The binder covers a two-part surface on a VRR-NUC domain-containing protein from Alphaproteobacteria: a helix with both greasy and polar side chains, and the edge of a neighbouring strand. It is a 66-residue minibinder with three helices and a short strand.

Target: MLKLRPELAASTAARKARSKGSPEDRLHRAVASYLSLALHDDECLWWHCPNGEYRSPKTAAKLKAFGVRPGVPDICLILPGGTAGFIELKAEKGVLSPTQKAFSLRSNSIGAKWAVCRSLEEVAITLNNWGVPLHATLFNNQICKRLA

Starting binder: PSEAEYEEALERVRARMRERFGGLIVVDEDEIDAYIELQDAIEADPEGADRYYEAFMAALREARRR

Backbone model:
Amino acid sequence: MLKLRPELAASTAARKARSKGSPEDRLHRAVASYLSLALHDDECLWWHCPNGEYRSPKTAAKLKAFGVRPGVPDICLILPGGTAGFIELKAEKGVLSPTQKAFSLRSNSIGAKWAVCRSLEEVAITLNNWGVPLHATLFNNQICKRLA
Amino acid sequence: PSEAEYEEALERVRARMRERFGGLIVVDEDEIDAYIELQDAIEADPEGADRYYEAFMAALREARRR
Repeated sequence: MLKLRPELAASTAARKARSKGSPEDRLHRAVASYLSLALHDDECLWWHCPNGEYRSPKTAAKLKAFGVRPGVPDICLILPGGTAGFIELKAEKGVLSPTQKAFSLRSNSIGAKWAVCRSLEEVAITLNNWGVPLHATLFNNQICKRLA
Repeated sequence: PSEAEYEEALERVRARMRERFGGLIVVDEDEIDAYIELQDAIEADPEGADRYYEAFMAALREARRR
């Protein structure tokens, strides 16, 4: 863990509270932060689809009437060339739900790109395989120390 | 602070990072965690963004010297 200077201490208390969640939530935050560094909007547009929060029955009915779809991945993308991309984020032992699996099958059959990723490294590899220019790269600290 | 103030400050910091790294930012997972702390600090106080950025870069330099 990197040492932070004291001037960040007060604001980091609020951040620590927000980042406390499940392992999957921590992965989501790290991925969003990485993508904000790695992607340029004019090359690859991306967004988070917030499908997991509690909704009152009235709100849930309204969203269903407006076409909300269960199983949409956490990260949605417009890839270079206009192809749709989807990345489902899972903790190491997390499993796909039936609706997530159904979405993957349908999106793949239409020609979109779909993947499940369990780490920042897997996200970076997946985007690279999809031809996305990455303006931030991940390195292994062991490799970095050898090259320094 | 408004959402616009936060986004402007954060975009300015990202631009400084890209310039400092020569166009390709190179980080590891611990450094992403530190970047999250930087984002949170800027969200809470966009006017301090330059100060928080310098603290973040100092932490990166220290970690990479090991």

All structures and binding outcomes here are computed predictions, not laboratory measurements. Each variant mutates the template, the best binder so far, and its mutations carry forward only if predicted binding improves. Residues are the binder's unless marked as the target's.

## Variant 1

Would D to E at positions 30 and 40, E to R at 43 and R to L at 51 hurt binding? D40 meets target R15 and salt-bridges target R29, R51 touches target E7, and the others make little contact.

Yes, they are predicted to hurt badly, leaving no reliable placement. Lengthening D40 may misalign its salt bridge, though no mutation is tested alone.

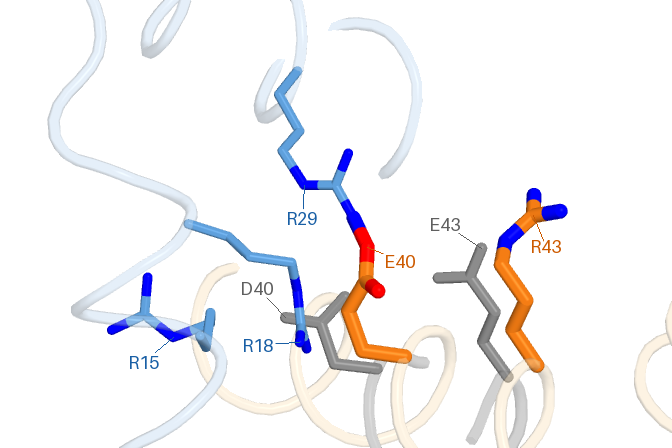
D to E at 40 and E to R at 43 near target R15, R18 and R29, with old side chains gray, new ones orange and target residues blue. Only one of the repeated predictions is pictured each time, with dashes for its possible hydrogen bonds; the text follows the consensus of the predictions, so the two can differ.

## Variant 2

Do R to K at position 14, E to D at 37 and Q to E at 39 cost any binding? R14 touches target L37, E37 meets target L4 and R15, and Q39 hydrogen-bonds to target S33.

No, predicted binding gains, and this becomes the template. K14 hydrogen-bonds to target S36, D37 salt-bridges target R15 and R18, and E39 adds a bridge to target R29. Acids probably suit this arginine-rich patch.

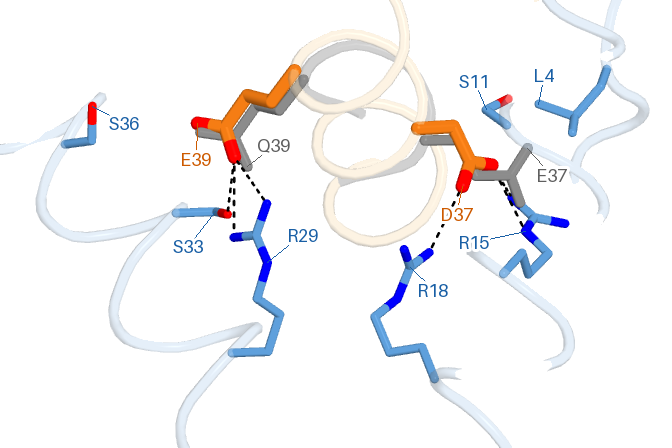
E to D at 37 and Q to E at 39, with target R15, R18, R29 and S33.

## Variant 3

Do K to E at position 14, D to E at 30, I to M at 32 and D to N at 37 improve, impair or maintain binding? K14 bonds to target S36, D30 grazes the target, I32 nestles against target A30, Y34 and L120, and D37 pairs with target arginines.

They likely impair it severely, and no convincing complex forms. Altered charges or disturbed packing at 32 could be responsible.

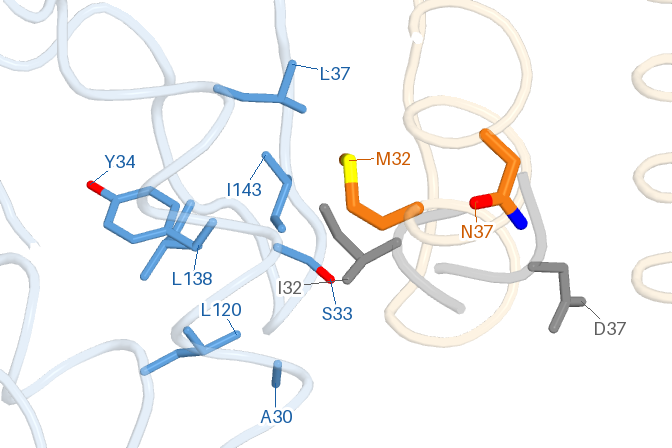
I to M at 32 and D to N at 37, with target A30, Y34 and L120.

## Variant 4

L to H at position 24, D to A at 30, I to M at 36 and Y to H at 52: keep or toss? L24 lies along target H135 to T137, D30 is peripheral, I36 meets target R18, R29 and A30, and Y52 touches target E7 and L8.

Keep; modelled binding improves, giving a new template. H24 hydrogen-bonds to target T137 and M36 makes a backbone hydrogen bond with target R29, while A30 and H52 hold no contact. Either new bond may contribute.

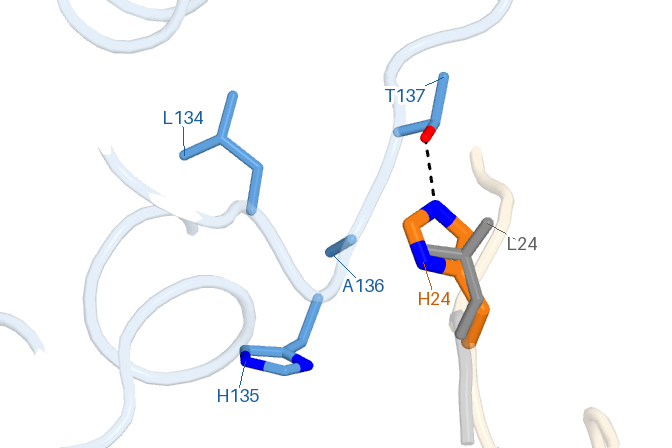
L to H at 24, with target H135, A136 and T137.

## Variant 5

Would H to R at position 24, M to I at 36 and A to E at 58 give a weaker binder than the template? H24 bonds to target T137, M36 to target R29, and A58 sits outside the interface.

Yes, a much weaker one is predicted. R24 only brushes target H135, and I36 still packs but lacks the backbone bond. Losing both bonds plausibly matters.

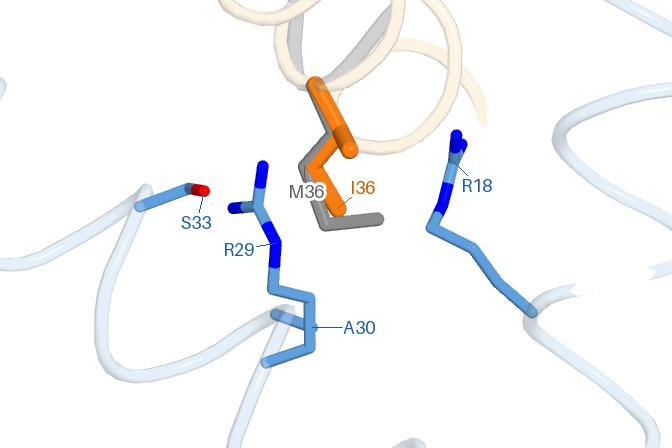
M to I at 36, overlaid beside target R29, A30 and S33.

## Variant 6

Would H to R at position 24, V to I at 26 and Y to F at 35 hurt the binder's grip? H24 lines the target strand, V26 touches target F139, and Y35 rests on target S33 and L37.

Yes, they are predicted to hurt. I26 and F35 preserve those contacts, while R24 bonds to target T137 without covering target H135 and A136. Histidine's ring may offer more than a hydrogen bond.

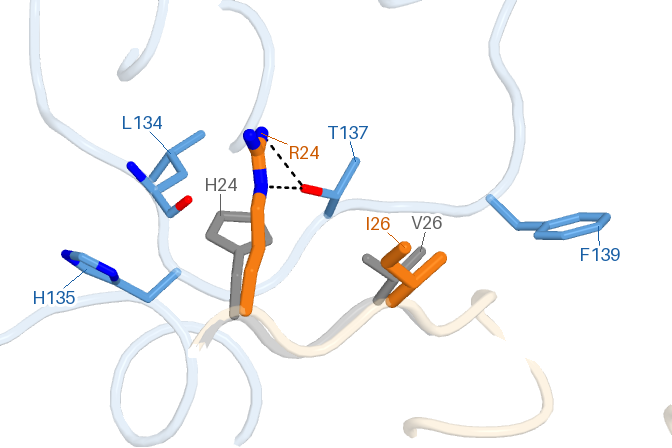
H to R at 24 and V to I at 26, overlaid beside target H135, T137 and F139.

## Variant 7

Is there a binding cost to H to V at position 24, I to N at 32, M to W at 36 and E to Q at 39? H24 holds the target strand, and the others grip its helix.

Yes, the predicted loss is large, with no settled pose. Polarity at 32, bulk at 36 and lost charge at 39 are all plausible causes.

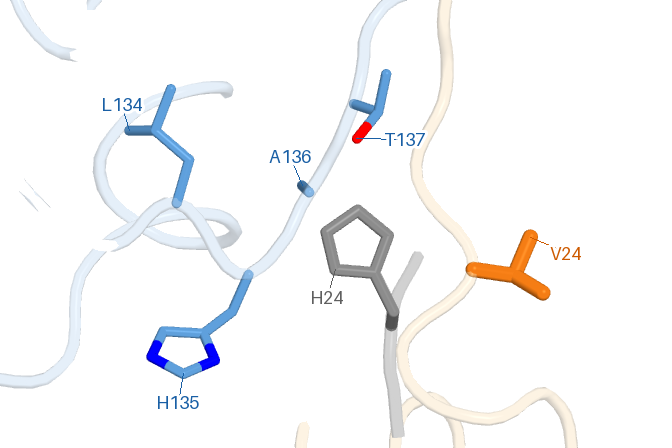
H to V at 24, overlaid beside target H135, A136 and T137.

## Variant 8

Does binding rise, fall or hold with G to N at position 23, I to S at 25, Y to F at 35 and E to W at 39? G23 skims target H135, I25 and Y35 contact target L37, and E39 pairs with target R29.

It likely falls sharply, and the binder's placement becomes uncertain. Serine probably gives up greasy packing, and tryptophan cannot form a salt bridge.

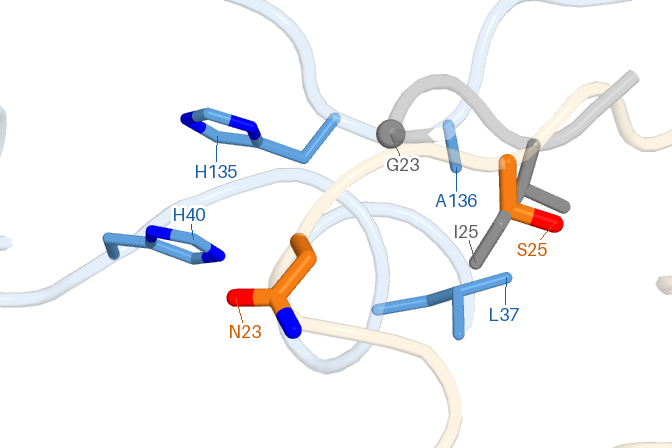
I to S at 25 and G to N at 23, with target L37, H135 and A136.

## Variant 9

Should we keep or toss I to D at position 25, D to Y at 28 and R to Y at 64? I25 pairs its backbone with target H135 and T137, D28 touches target F139, and R64 just reaches that ring.

Toss; computed binding worsens greatly. The binder shifts and D25 loses the strand pairing, although both tyrosines find contacts. A charge probably fits poorly beside target L37 and A136.

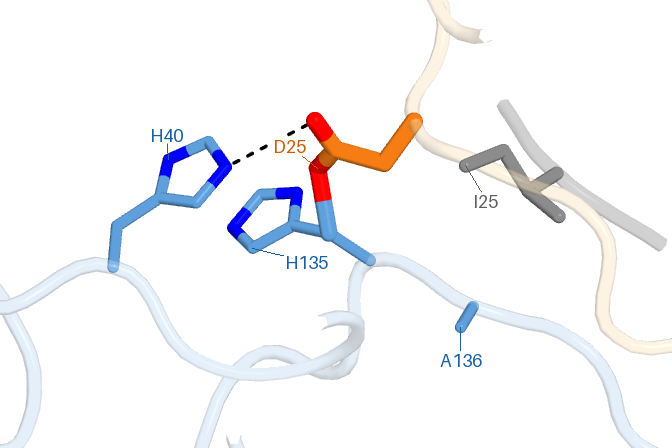
I to D at 25, overlaid beside target H40, H135 and A136.

## Variant 10

Would a variant with H to G at position 24, V to I at 27 and Y to F at 35 bind less well? H24 and V27 hydrogen-bond to the target strand, and Y35 leans on its helix.

Yes, it is expected to bind less well. I27 and F35 retain their contacts, but G24 hardly reaches target H135, suggesting the missing histidine is the cost.

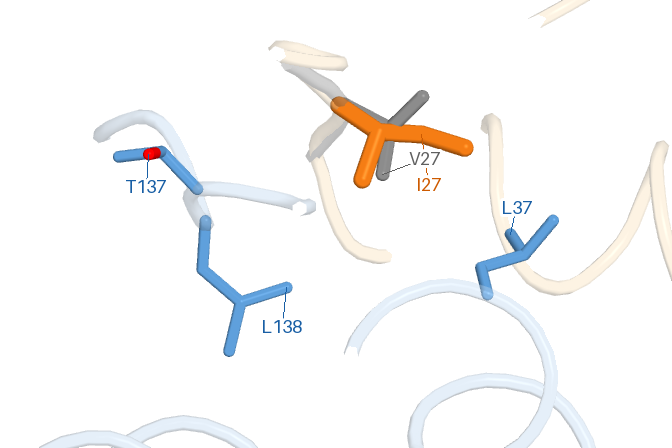
V to I at 27, overlaid beside target L37, T137 and L138.

## Variant 11

Would A to R at position 15, R to E at 20 and V to S at 26 hurt binding? Of these, only V26 steadily touches the target, at its F139.

No, they are predicted to help, and this becomes the template. S26 keeps that contact, and the other two remain unengaged. Unchanged R18 now hydrogen-bonds to the backbone of target L37 and H135, so the benefit may be indirect.

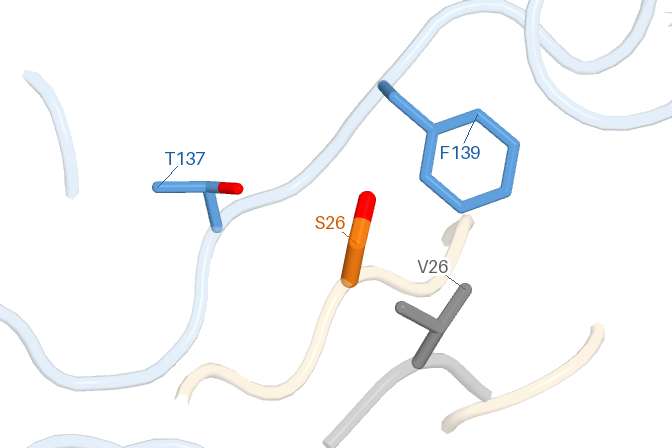
V to S at 26, with target T137 and F139.

## Variant 12

Do R to Q at position 18, H to N at 24, Y to V at 35 and M to Y at 36 cost us anything? R18 bonds to the target backbone and H24 to target T137, while Y35 and M36 cover the target helix.

Yes, predicted binding drops steeply, and no dependable pose emerges. Disturbing helix and strand contacts together may be too much.

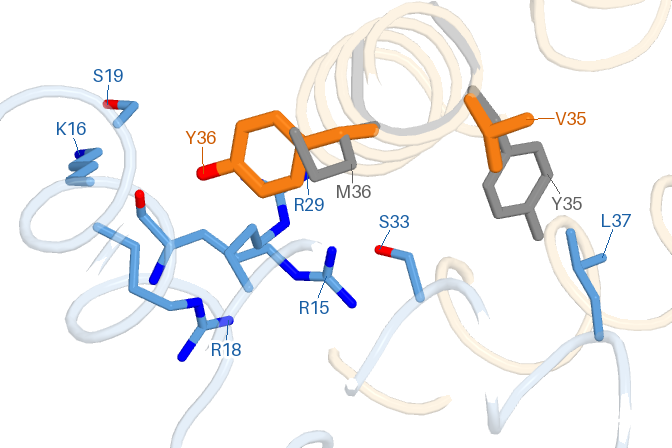
M to Y at 36 and Y to V at 35, overlaid beside target R29, S33 and L37.

## Variant 13

Do K to W at position 14, S to W at 26 and E to Y at 29 and 43 improve, impair or maintain binding? K14 bonds to target S36, S26 meets target F139, E29 meets target L120, and E43 is free.

They likely impair it greatly. The binder moves, and although W26 and Y29 add packing, W14 touches target S36 without hydrogen bonds. The large rings may force a poorer fit.

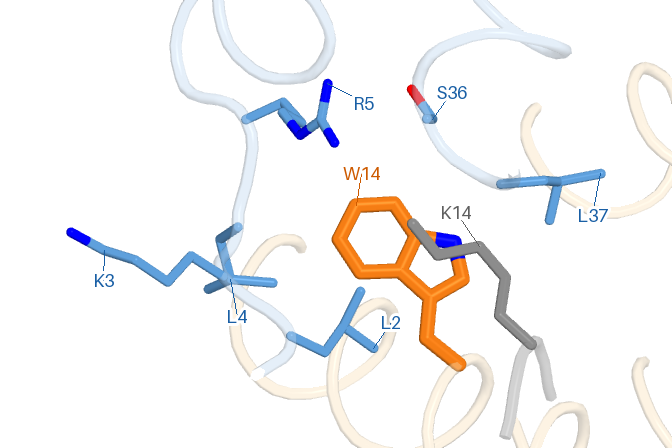
K to W at 14, with target S36 and L37.

## Variant 14

E to R at position 8, M to I at 17 and A to V at 59: keep or toss? M17 grazes target L37, and the others have no steady partner.

Either; predicted binding is about the same, so the template stays. In a shifted pose, I17 settles against target L37 while K14 leaves it. Gains and losses apparently cancel.

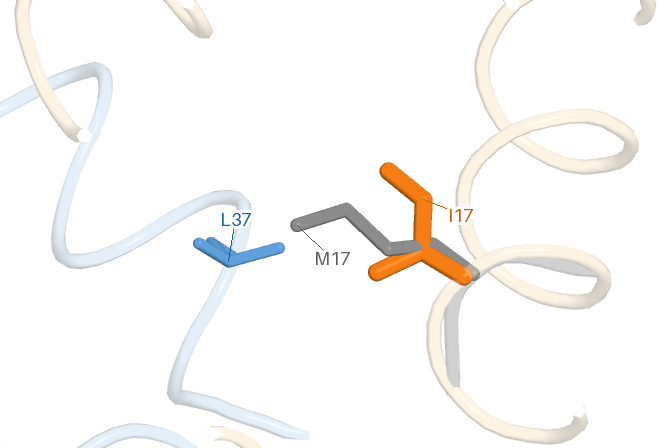
M to I at 17, overlaid beside target L37.

## Variant 15

Would H to R at position 24, V to K at 27 and R to K at 64 make this binder hold less well? H24 and V27 run along the target strand, and R64 touches target F139.

Yes, far less well in the prediction, which finds no clear docking position. Lysine at 27 may disrupt strand pairing, though arginine at 24 could share the blame.

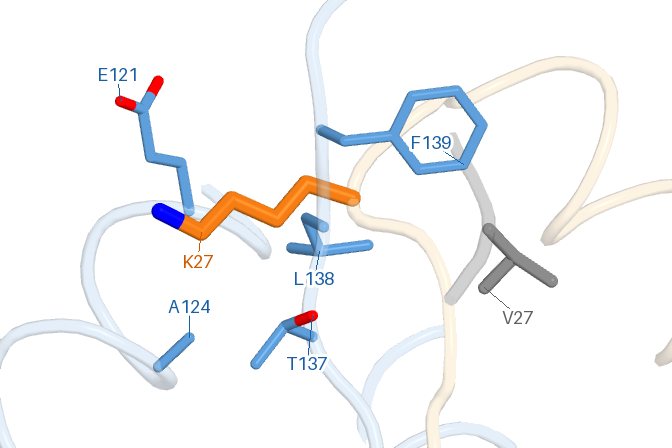
V to K at 27, overlaid beside target T137, L138 and F139.

## Variant 16

Would R to S at position 18, H to Y at 24 and D to S at 28 hurt? R18 reaches the target backbone, H24 bonds to target T137, and D28 contacts target F139.

Yes, binding is predicted to suffer. The pose shifts, S18 loses contact, Y24 packs without the hydrogen bond, and S28 keeps its partner. The missing bonds probably explain the decline.

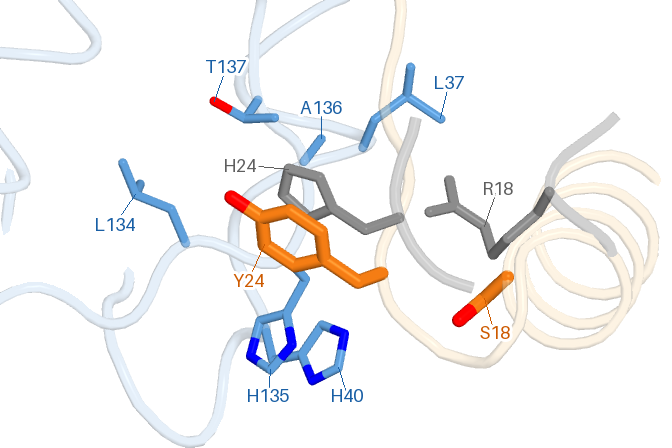
H to Y at 24 and R to S at 18, with target L37, H135 and T137.

## Variant 17

Do S to A at position 26, Y to M at 35 and E to D at 39 cost any binding? S26 touches target F139, Y35 covers target S33 and L37, and E39 bonds to target R29 and S33.

Yes, the computed loss is large, leaving no trustworthy arrangement. Aspartate may be too short, or methionine a poor substitute for the ring.

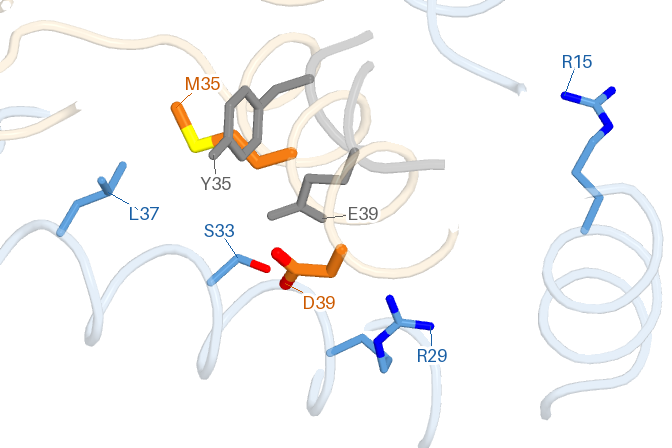
Y to M at 35 and E to D at 39, with target R29, S33 and L37.

## Variant 18

Is binding improved, impaired or maintained by Y to D at position 6, E to W at 31 and R to I at 66? Y6 has no steady target partner, while E31 and R66 brush target F139 and K145 respectively.

It is likely impaired. D6 and I66 make no lasting contact, and the binder shifts, with W31 meeting target L37 as I25 leaves it. Tryptophan may displace a more useful contact.

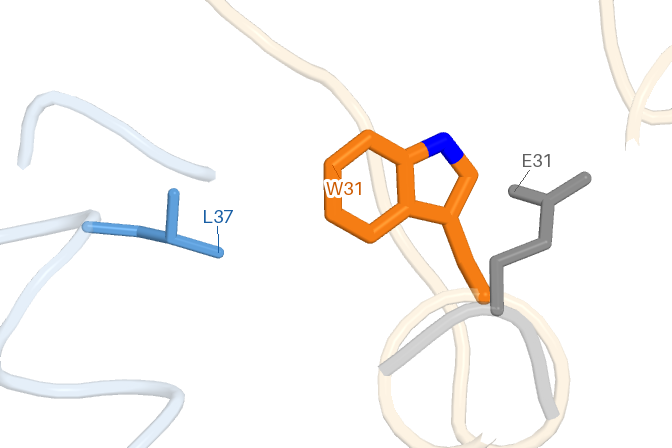
E to W at 31, overlaid beside target L37.

## What this target wants

The best design is variant 11, which includes the mutations of variants 2 and 4 and is predicted to bind far better than the start.

Final binder: PSEAEYEEALERVKRRMREEFGGHISVDEAEIDAYMDLEDAIEADPEGADRHYEAFMAALREARRR

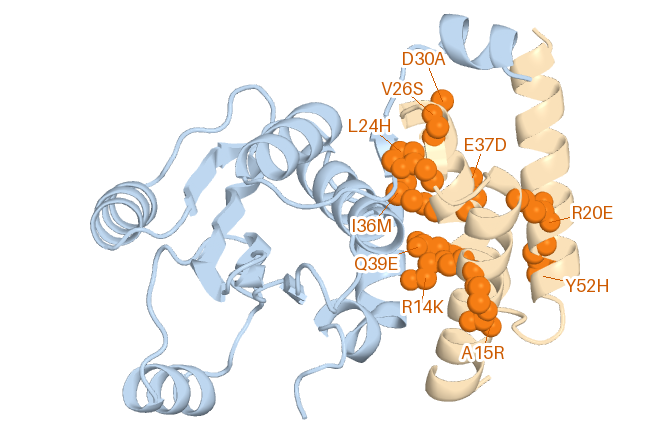
The final complex, with the target pale blue, the binder pale orange and side chains that differ from the start as orange spheres.

The predictions favor a binder strand whose backbone pairs with target H135, T137 and F139, with greasy, branched residues at 25 and 27 and histidine at 24. Against the target helix, they favor I32, Y35 and M36 for packing, and the acids E39 and D40 for target R29. The long hydrogen-bond donors K14 and R18 reach target S36 and nearby backbone.

Because mutations came in groups, these individual preferences remain inferences. The predictions argue against charge at 25 or 27, polarity at 25 or 32, replacing H24, Y35 or E39, shortening R18, and bulky rings at 14, 31 or 36.